# Fitting an antibody to a Sphingopyxis SH3b domain-containing protein

The surface that this antibody Fv covers is made of loops, a short helical turn and a neighboring patch of strands. It belongs to an SH3b domain-containing protein from Sphingopyxis, and it mixes aromatic and aliphatic side chains with arginines, hydroxyl groups and exposed backbone.

Target sequence: MLSMTTALALAMQTAAVPAPPACPAGLAAGSARIWVYSAPSAGARKTAKLRPGSPLFICNANAGWLYVLYRDRRHSCPGTAAGLDLRYTSTCASGWLPRHRVAIVSR

Starting antibody: VH: EVQLVESGGGLVQPGGSLRLSCAASGYNIRDNIQHWVRQAPGKGLEWVGMIMPKFSTTRFNPNFKDRFTISADTSKNTAYLQMNSLRAEDTAVYYCATDTKDTNSLDYWGQGTLVTVSS VL: DIQMTQSPSSLSASVGDRVTITCKSSQSLYIVHLQKNALAWYQQKPGKAPKLLIYWASSLQSGVPSRFSGSGSGTDFTLTISSLQPEDFATYYCQQNHSVPHTFGQGTKVEIK

Here is the predicted structure of the unmutated complex.
């Protein structure tokens, strides 16, 4: 049974103004650097390498892979702990990571 | 009800500077993306750059990065294009445009302001 | 940077004709997380600002007549006017919004025959 606080929060999110679509915030997980892939496959071309703890935004999934958007030297990719607004995605770098290498932090 | 009005165009000598304004009404520029697009006489459209006022972040066409800056004053609901070191090839109509919906496209445009760079 | 190439550069047509304009990008415009192609079409009449017609390659902007349609995916896109009207004689531009810098095609001028 949902608590009164939880039910009210859900109602407020859906009743006032349509929330813009957003990708949840996350972090690159683990202790080693992580390759970013061009496709959701271990055989795909590696396009970048991220440090553990690198902020990222989770925008899609395919089986054991997550499609992430992120900031780098050439990409501003503005977002917050609440996520990345989909209108800003053209400013981001992107690619696929194994699901277990991504920790979700947006709640 | 959305309106964008550019101003500040005119005649300027090569090497000069000019600041264009884009006064917006009917929406809040803080929560949207403001763009500048130019069109030289008889030519096509060229994207100049954009500002995301919520994040104080700008992006530019590389051809303009070191000469042009984009800013916004959210209290006046106005975006600006500062142009320095102007050249004859910068002669164009300058439009402001906005992406106010999740179309990822320029859904509203101003009327444009003419900048002429000539001796 | 993504280059956008339109074809043809100009065309002549009569009222009532079906008109097709193509736009090719040097890279795919498909956005995985949106499952959409970041391609827009604009109409511009002399002395006027451009007007948005189509966004996401095939979505019709509010207030735009249904004779306008967009299609395509990846790198190849088409704007179609099913029955050309007198007010449709204009220049048409495609634009990619996939990656900064956003870029326009060179334009296609549609003239009365």
């Amino acid at each position: 049974m949902l608590s009164m606080t939880t039910a009210l929060a859900l109602a407020m999110q859906t009743a006032a103004v349509p929330a813009p679509p957003a990708c949840p915030a996350g972090l690159a997980a683990g202790s080693a650097r992580i390759w970013v892939y061009s496709a959701p496959s271990a055989g795909a071309r590696k396009t970048a390498k991220l440090r553990p703890g690198s902020p990222l935004f989770i925008c899609n999934a395919n089986a054991g892979w997550l499609y992430v958007l992120y900031r780098d030297r050439r990409h501003s990719c503005p977002g917050t702990a609440a996520g990345l607004d989909l209108r800003y995605t053209s400013t981001c770098a992107s690619g696929w990571l194994p699901r277990h290498r991504v920790a979700i932090v947006s709640r | 009800e959305v309106q964008l009005v550019e101003s500040g165009g005119g005649l300027v000598q090569p090497g000069g500077s000019l600041r264009l304004s884009c006064a917006a009404s009917g929406y809040n520029i803080r929560d949207n993306i403001q763009h500048w697009v130019r069109q030289a006489p008889g030519k096509g459209l060229e994207w100049v750059g954009m500002i995301m006022p919520k994040f104080s972040t700008t992006r530019f066409n590389p051809n303009f990065k070191d000469r042009f800056t984009i800013s916004a004053d959210t209290s006046k609901n106005t975006a600006y294009l500062q142009m320095n070191s102007l050249r004859a090839e910068d002669t164009a109509v300058y439009y402001c445009a906005t992406d106010t919906k999740d179309t990822n496209s320029l859904d509203y445009w101003g009327q444009g302001t003419l900048v002429t760079v000539s001796s | 940077d993504i280059q956008m190439t339109q074809s043809p550069s100009s065309l002549s047509a009569s009222v009532g004709d079906r008109v097709t304009i193509t736009c090719k990008s040097s890279q795919s415009l498909y956005i995985v997380h949106l499952q959409k192609n970041a391609l827009a079409w604009y109409q511009q009449k002399p002395g006027k600002a451009p007007k948005l017609l189509i966004y996401w390659a095939s979505s019709l902007q509010s207030g735009v007549p249904s004779r306008f349609s967009g299609s395509g995916s990846g790198t190849d896109f088409t704007l179609t006017i099913s029955s050309l009207q007198p007010e449709d004689f204009a220049t048409y531009y495609c634009q990619q919004n996939h990656s900064v810098p956003h870029t326009f095609g060179q334009g296609t001028k549609v003239e009365i025959k």

HC and LC denote the antibody's heavy and light chains, each numbered sequentially. All structures here are modeled, so the effects on binding are estimates that no experiment has checked.

In the starting model, the heavy chain mainly covers the loops. HC Asn32 and the backbone of HC Asp31 hydrogen-bond to target Arg87, while HC Ile33, Met52 and Phe55 gather around target Tyr88. HC Arg59 reaches target Arg74 and Ser76. LC Val32 and His33 cover the strand patch, and LC Val100 and His102 hydrogen-bond to target Ser90 in the helical turn.

Each mutant is built from and compared with the parent, meaning the best design so far.

## Mutant 1: HC I33M

What happens when methionine replaces isoleucine in CDR-H1?

Prediction: The replacement is computed to be strongly unfavorable, and the parent stays. HC Ile33 rests against target Arg87 and Tyr88. Isoleucine branches close to the backbone and presents a compact, fairly rigid surface, which the longer, more flexible methionine may fail to reproduce. The mutant cannot be placed reliably on the target, so its own contacts are unknown.

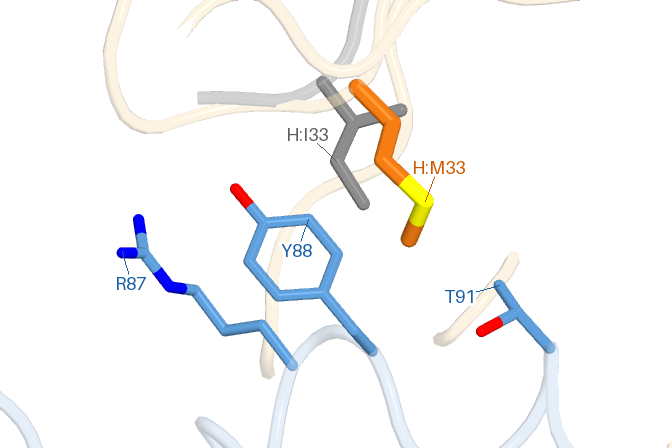
HC I33M is shown with the old side chain in gray, the new one in orange, and target Arg87, Tyr88 and Thr91 in blue. Throughout, dashed lines are the polar contacts of just the one model drawn; a bond that most other predictions lack is treated as absent in the text.

## Mutant 2: HC F55M + LC H102K

How does a methionine in CDR-H2 fare together with a lysine in CDR-L3?

Prediction: The predicted effect is strongly negative, and neither replacement is kept. In the parent, HC Phe55 lies against target Pro78 and Tyr88, and LC His102 hydrogen-bonds to target Ser90. The pair alters both sites and yields no dependable model of the complex. This mutant alone cannot divide the blame.

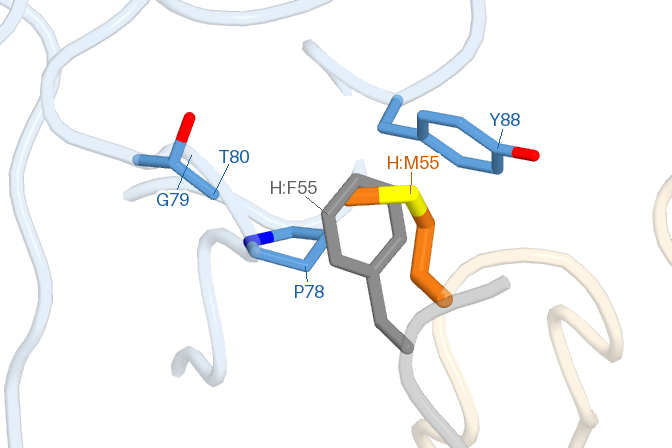
HC F55M is shown near target Pro78, Gly79, Thr80 and Tyr88.

## Mutant 3: HC F55M

What does the CDR-H2 methionine do by itself?

Prediction: Alone, it is computed to be strongly unfavorable and is dropped. The lysine is therefore not needed for a large predicted loss. Methionine remains hydrophobic, but this parent may rely on the flat face of HC Phe55 against target Pro78 and Tyr88 to settle into place. The mutant's position is too uncertain to confirm that.

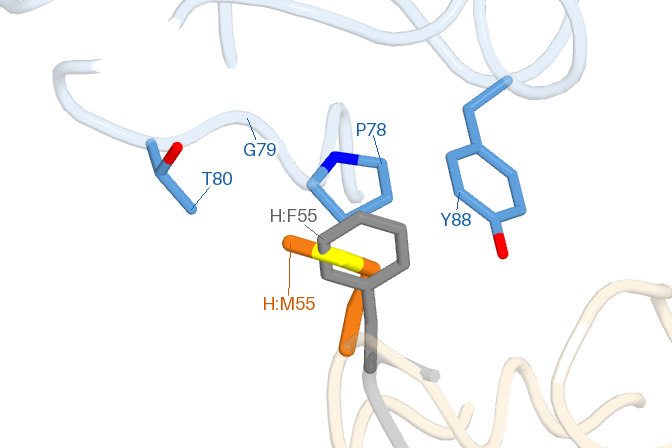
The close-up shows HC F55M with target Pro78, Gly79, Thr80 and Tyr88.

## Mutant 4: LC N97S

What follows from shortening a CDR-L3 asparagine to serine?

Prediction: The effect is predicted to be negative, so asparagine stays. LC Asn97 only grazes target Ser90, and the mutant has no reliable bound arrangement. So slight a contact does not explain the loss, although the side chain might help shape its own loop.

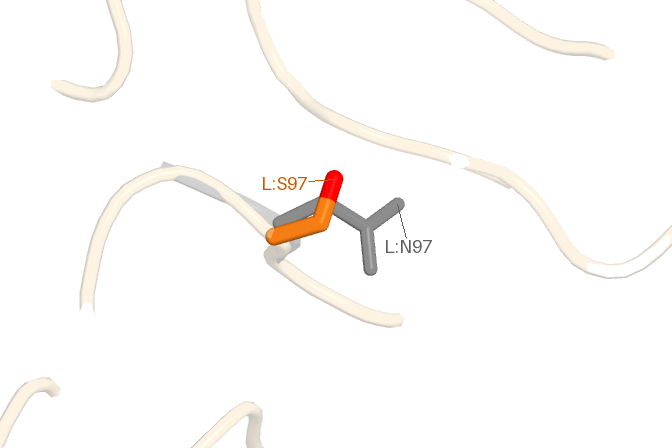
LC N97S is laid onto the parent's pose, with no target residue near enough to draw.

## Mutant 5: HC F55G

What if glycine removes the side chain at HC position 55?

Prediction: A strongly negative effect is predicted, and the parent is retained. Glycine has nothing to put in place of the ring that meets target Pro78 and Tyr88, and it also makes the backbone more flexible. Either could contribute, but there is no trustworthy model of the complex to distinguish them.

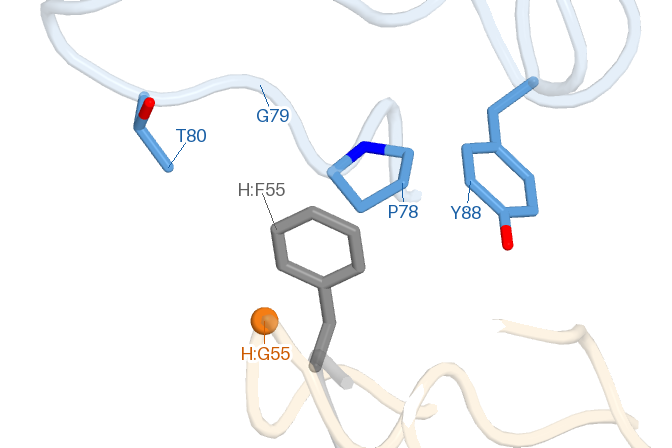
HC F55G appears beside target Pro78, Gly79, Thr80 and Tyr88.

## Mutant 6: LC H102F

How does phenylalanine compare with histidine in CDR-L3?

Prediction: Phenylalanine is computed to be highly unfavorable and is not kept. It preserves a ring but lacks the nitrogens that let the LC His102 side chain form hydrogen bonds. Losing the bond to target Ser90 is a plausible cause, though the mutant's placement is unresolved.

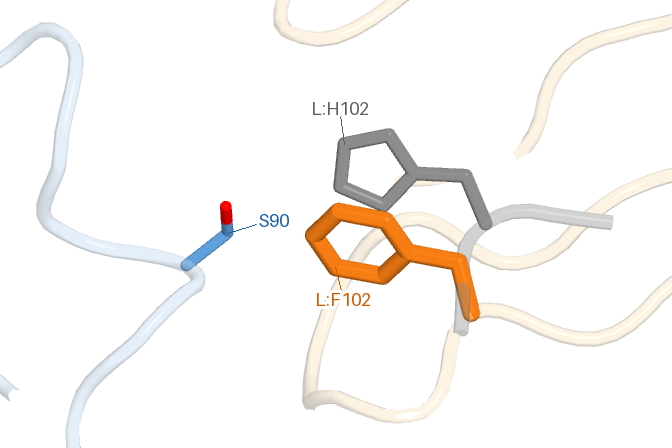
LC H102F is shown with target Ser90.

## Mutant 7: LC H98L

What is the effect of exchanging another CDR-L3 histidine for leucine?

Prediction: The predicted effect is negative, leaving the parent in place. LC His98 makes only marginal contact with target Ser90, and the mutant cannot be positioned with confidence. As with LC Asn97, the contacts offer little explanation, and an indirect role in loop shape is possible.

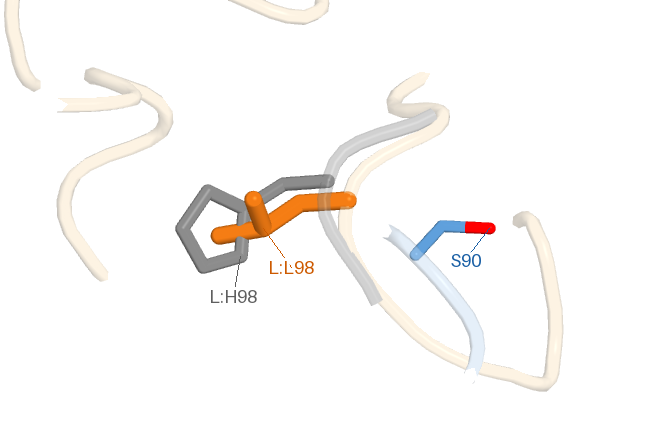
LC H98L is laid onto the parent's pose beside target Ser90.

## Mutant 8: HC F55I

How does a branched aliphatic side chain perform at HC position 55?

Prediction: Isoleucine is computed to be strongly unfavorable, so the parent is unchanged. Its shorter, branched shape may reach target Pro78 and Tyr88 less well than phenylalanine does, although no dependable model shows this. Hydrophobicity alone appears insufficient here.

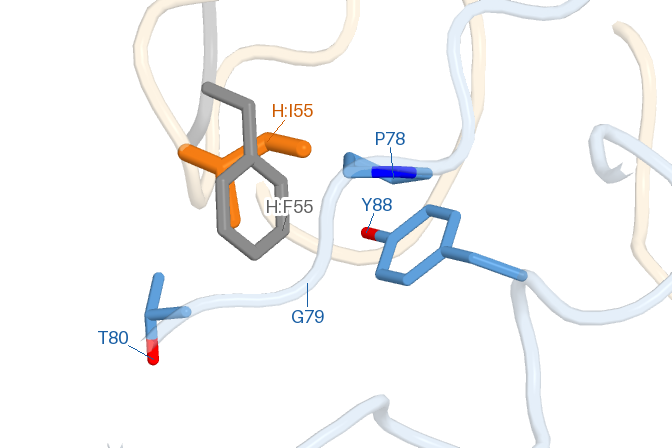
HC F55I is drawn with target Pro78, Gly79, Thr80 and Tyr88.

## Mutant 9: HC R59E

What happens when a CDR-H2 charge is reversed, from arginine to glutamate?

Prediction: The predicted effect is strongly positive, and this mutant becomes the parent. HC Arg59 hydrogen-bonds to the backbone of target Arg74 and leans on target Ser76. Glutamate instead hydrogen-bonds to both the backbone and side chain of Ser76 and packs against target Thr91. Elsewhere, HC Asp102 gains packing with target Arg87, as does LC Val32 with target Asn60.

A carboxylate can accept hydrogen bonds from a backbone amide and a hydroxyl at once, which probably suits this loop. Removing a positive charge near target Arg74 may also help.

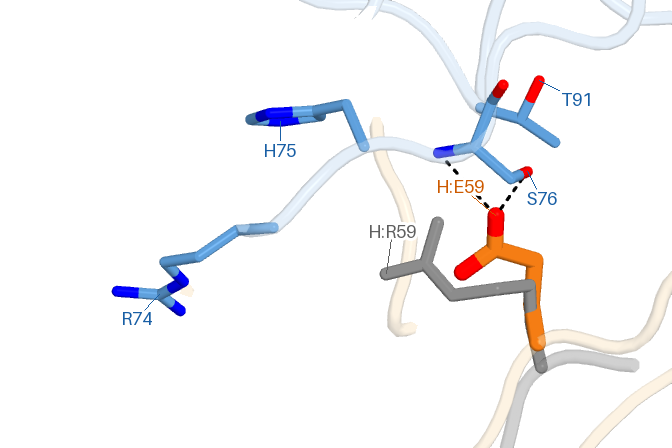
HC R59E is shown among target Arg74, His75, Ser76 and Thr91.

## Mutant 10: HC D102S + LC N97D

What results from removing an aspartate in CDR-H3 while adding one in CDR-L3?

Prediction: The pair is computed to be roughly neutral and is not carried forward. Serine at HC position 102 still packs against target Arg87, and aspartate at LC position 97 brushes target Ser90 as asparagine does. A salt bridge between LC Asp1 and target Arg74 disappears. Aspartate's resemblance in shape to asparagine may preserve something that serine loses in mutant 4, but the two replacements could also offset each other.

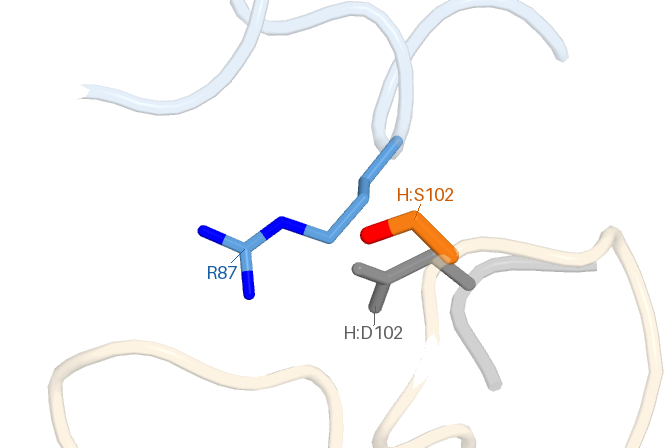
HC D102S is shown next to target Arg87.

## Mutant 11: HC E59S

How does serine compare with glutamate at HC position 59?

Prediction: Serine is computed to be unfavorable, and glutamate stays. The hydrogen bonds to target Ser76 vanish, leaving only glancing contact with it and with target Thr91. Serine is polar but probably too short to span the gap. The salt bridge from LC Asp1 to target Arg74 also goes, though mutant 10 loses it without a net predicted cost.

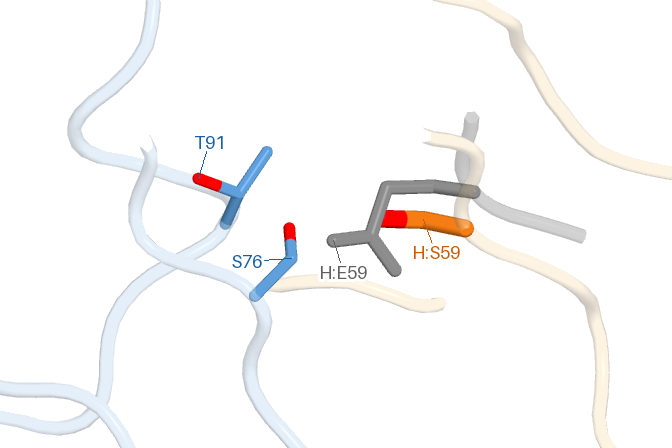
HC E59S appears with target Ser76 and Thr91.

## Mutant 12: HC M50S + HC E59L

What do a serine and a leucine do together in CDR-H2?

Prediction: Their predicted effect is strongly negative, and both are discarded. In the parent, HC Met50 lightly touches target Ser90 and Thr91, while HC Glu59 bonds to target Ser76. Leucine's side chain cannot form those hydrogen bonds, and shrinking the methionine may remove support within the antibody. With no reliable bound model and neither replacement tried alone, the cause remains open.

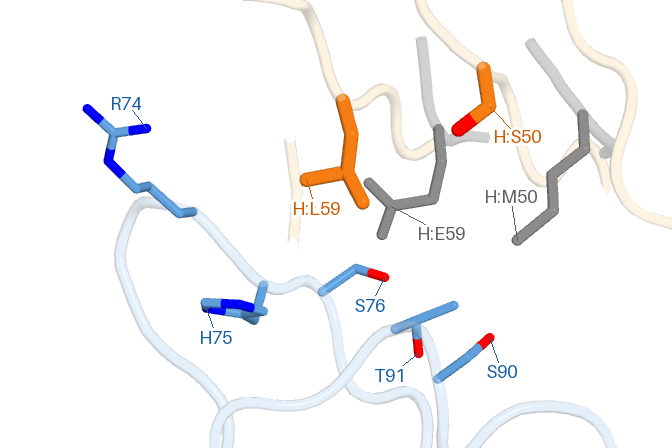
HC M50S + HC E59L is shown with target Arg74, His75, Ser76, Ser90 and Thr91.

## Mutant 13: LC V32L + LC S99D

What comes of pairing a leucine in CDR-L1 with an aspartate in CDR-L3?

Prediction: The combination is computed to be favorable, and both replacements pass into the new parent. LC Leu32 meets the same target residues as valine, namely Asn60, Tyr67 and Trp96, and may fill that largely aromatic patch more fully. LC Ser99 scarcely reaches target Ser90, whereas aspartate hydrogen-bonds to target His75. Meanwhile, HC Asp102 loses its packing against target Arg87. Either replacement could supply the gain, so the credit belongs to the pair.

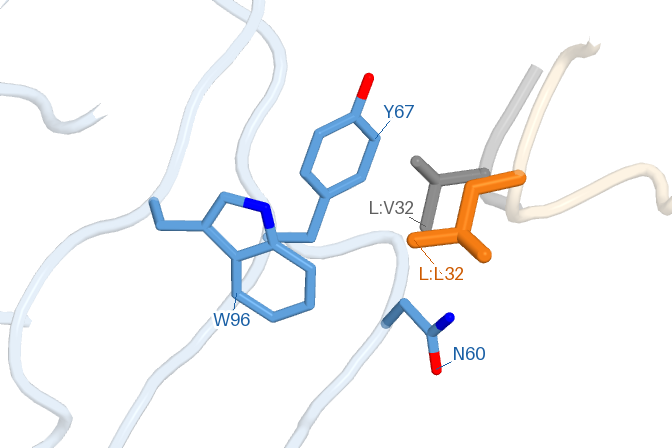
LC V32L is drawn against target Asn60, Tyr67 and Trp96.

## Mutant 14: HC F55M

What does methionine at HC position 55 do in the current parent?

Prediction: Here the predicted effect is positive, and the mutant becomes the parent. Methionine keeps phenylalanine's contacts with target Pro78 and Tyr88. In addition, HC Thr57 now rests on target Pro78, and HC Asp102 regains its packing with target Arg87.

The same replacement is computed to be strongly unfavorable in mutant 3, which lacks HC R59E + LC V32L + LC S99D. Perhaps those changes anchor the antibody well enough for a flexible side chain to let neighboring residues settle closer. Which of them matters is not isolated.

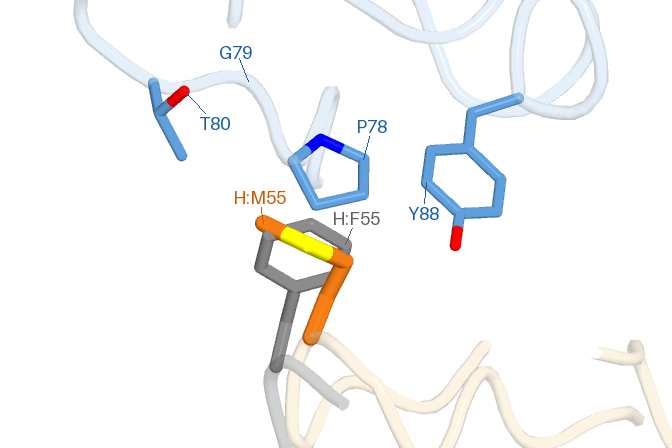
HC F55M is shown alongside target Pro78, Gly79, Thr80 and Tyr88.

## Mutant 15: LC I31F

What happens when a CDR-L1 isoleucine becomes phenylalanine?

Prediction: The computed effect is about neutral, and isoleucine stays. Both side chains lie against target Thr89, so the ring finds no new partner. The mutant also loses a hydrogen bond from HC Asn104 to the backbone of target Arg87, along with packing between LC Leu32 and target Tyr67. The contacts do not explain why these losses carry so little predicted cost.

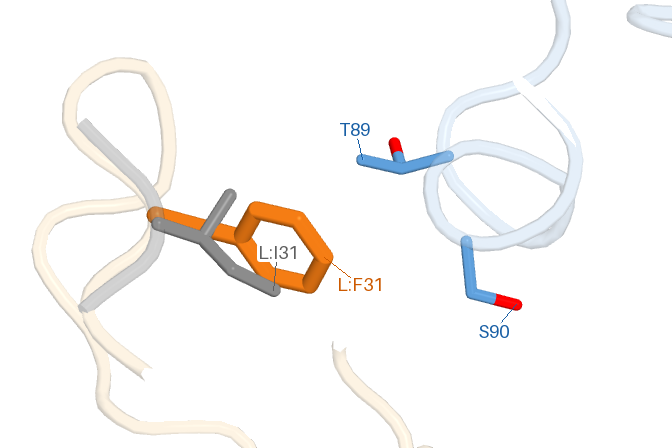
LC I31F is shown near target Thr89 and Ser90.

## The resulting design

The best design is mutant 14, carrying HC F55M + HC R59E + LC V32L + LC S99D. It is computed to be far more favorable than the starting antibody, and its interface is modeled with confidence.

Final sequence: VH: EVQLVESGGGLVQPGGSLRLSCAASGYNIRDNIQHWVRQAPGKGLEWVGMIMPKMSTTEFNPNFKDRFTISADTSKNTAYLQMNSLRAEDTAVYYCATDTKDTNSLDYWGQGTLVTVSS VL: DIQMTQSPSSLSASVGDRVTITCKSSQSLYILHLQKNALAWYQQKPGKAPKLLIYWASSLQSGVPSRFSGSGSGTDFTLTISSLQPEDFATYYCQQNHDVPHTFGQGTKVEIK

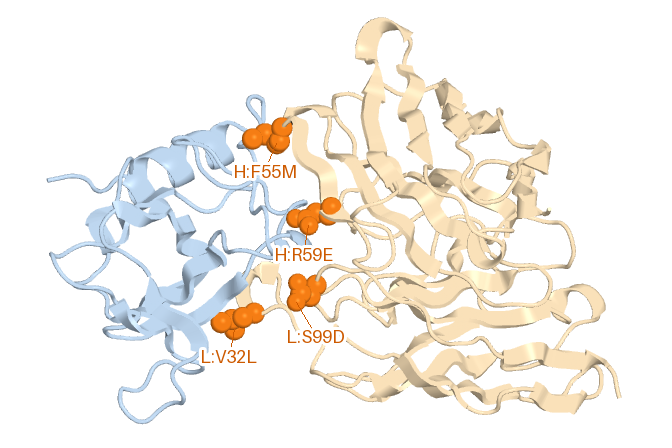
The whole final complex shows the target in pale blue and the antibody in pale orange, with side chains that differ from the start as orange spheres.

## What this target wants from a binder

On the loop around target Ser76, the predictions favor a hydrogen-bond acceptor with enough reach. Glutamate at HC position 59 gives the largest predicted gain and outperforms both arginine and serine. They also favor LC Asp99 beside target His75 together with LC Leu32 on the patch at target Tyr67 and Trp96, a benefit seen only for the pair.

Around target Tyr88, the models favor hydrophobic packing from HC Ile33, Met52 and Met55. Neighboring target Arg87 takes polar partners: hydrogen bonds from HC Asp31 and Asn104, and a salt bridge from HC Asp102. At the helical turn, LC His33 bonds to target Thr89, while LC His102 and the backbone of LC Val100 bond to target Ser90.

The predictions argue against HC I33M and LC H102F, and against LC N97S and LC H98L even though those two positions hardly meet the target. At HC position 55, glycine, isoleucine and methionine are all disfavored in the starting antibody. Methionine is favored there once the other three replacements are present, so a rejected replacement can merit another look after the interface changes.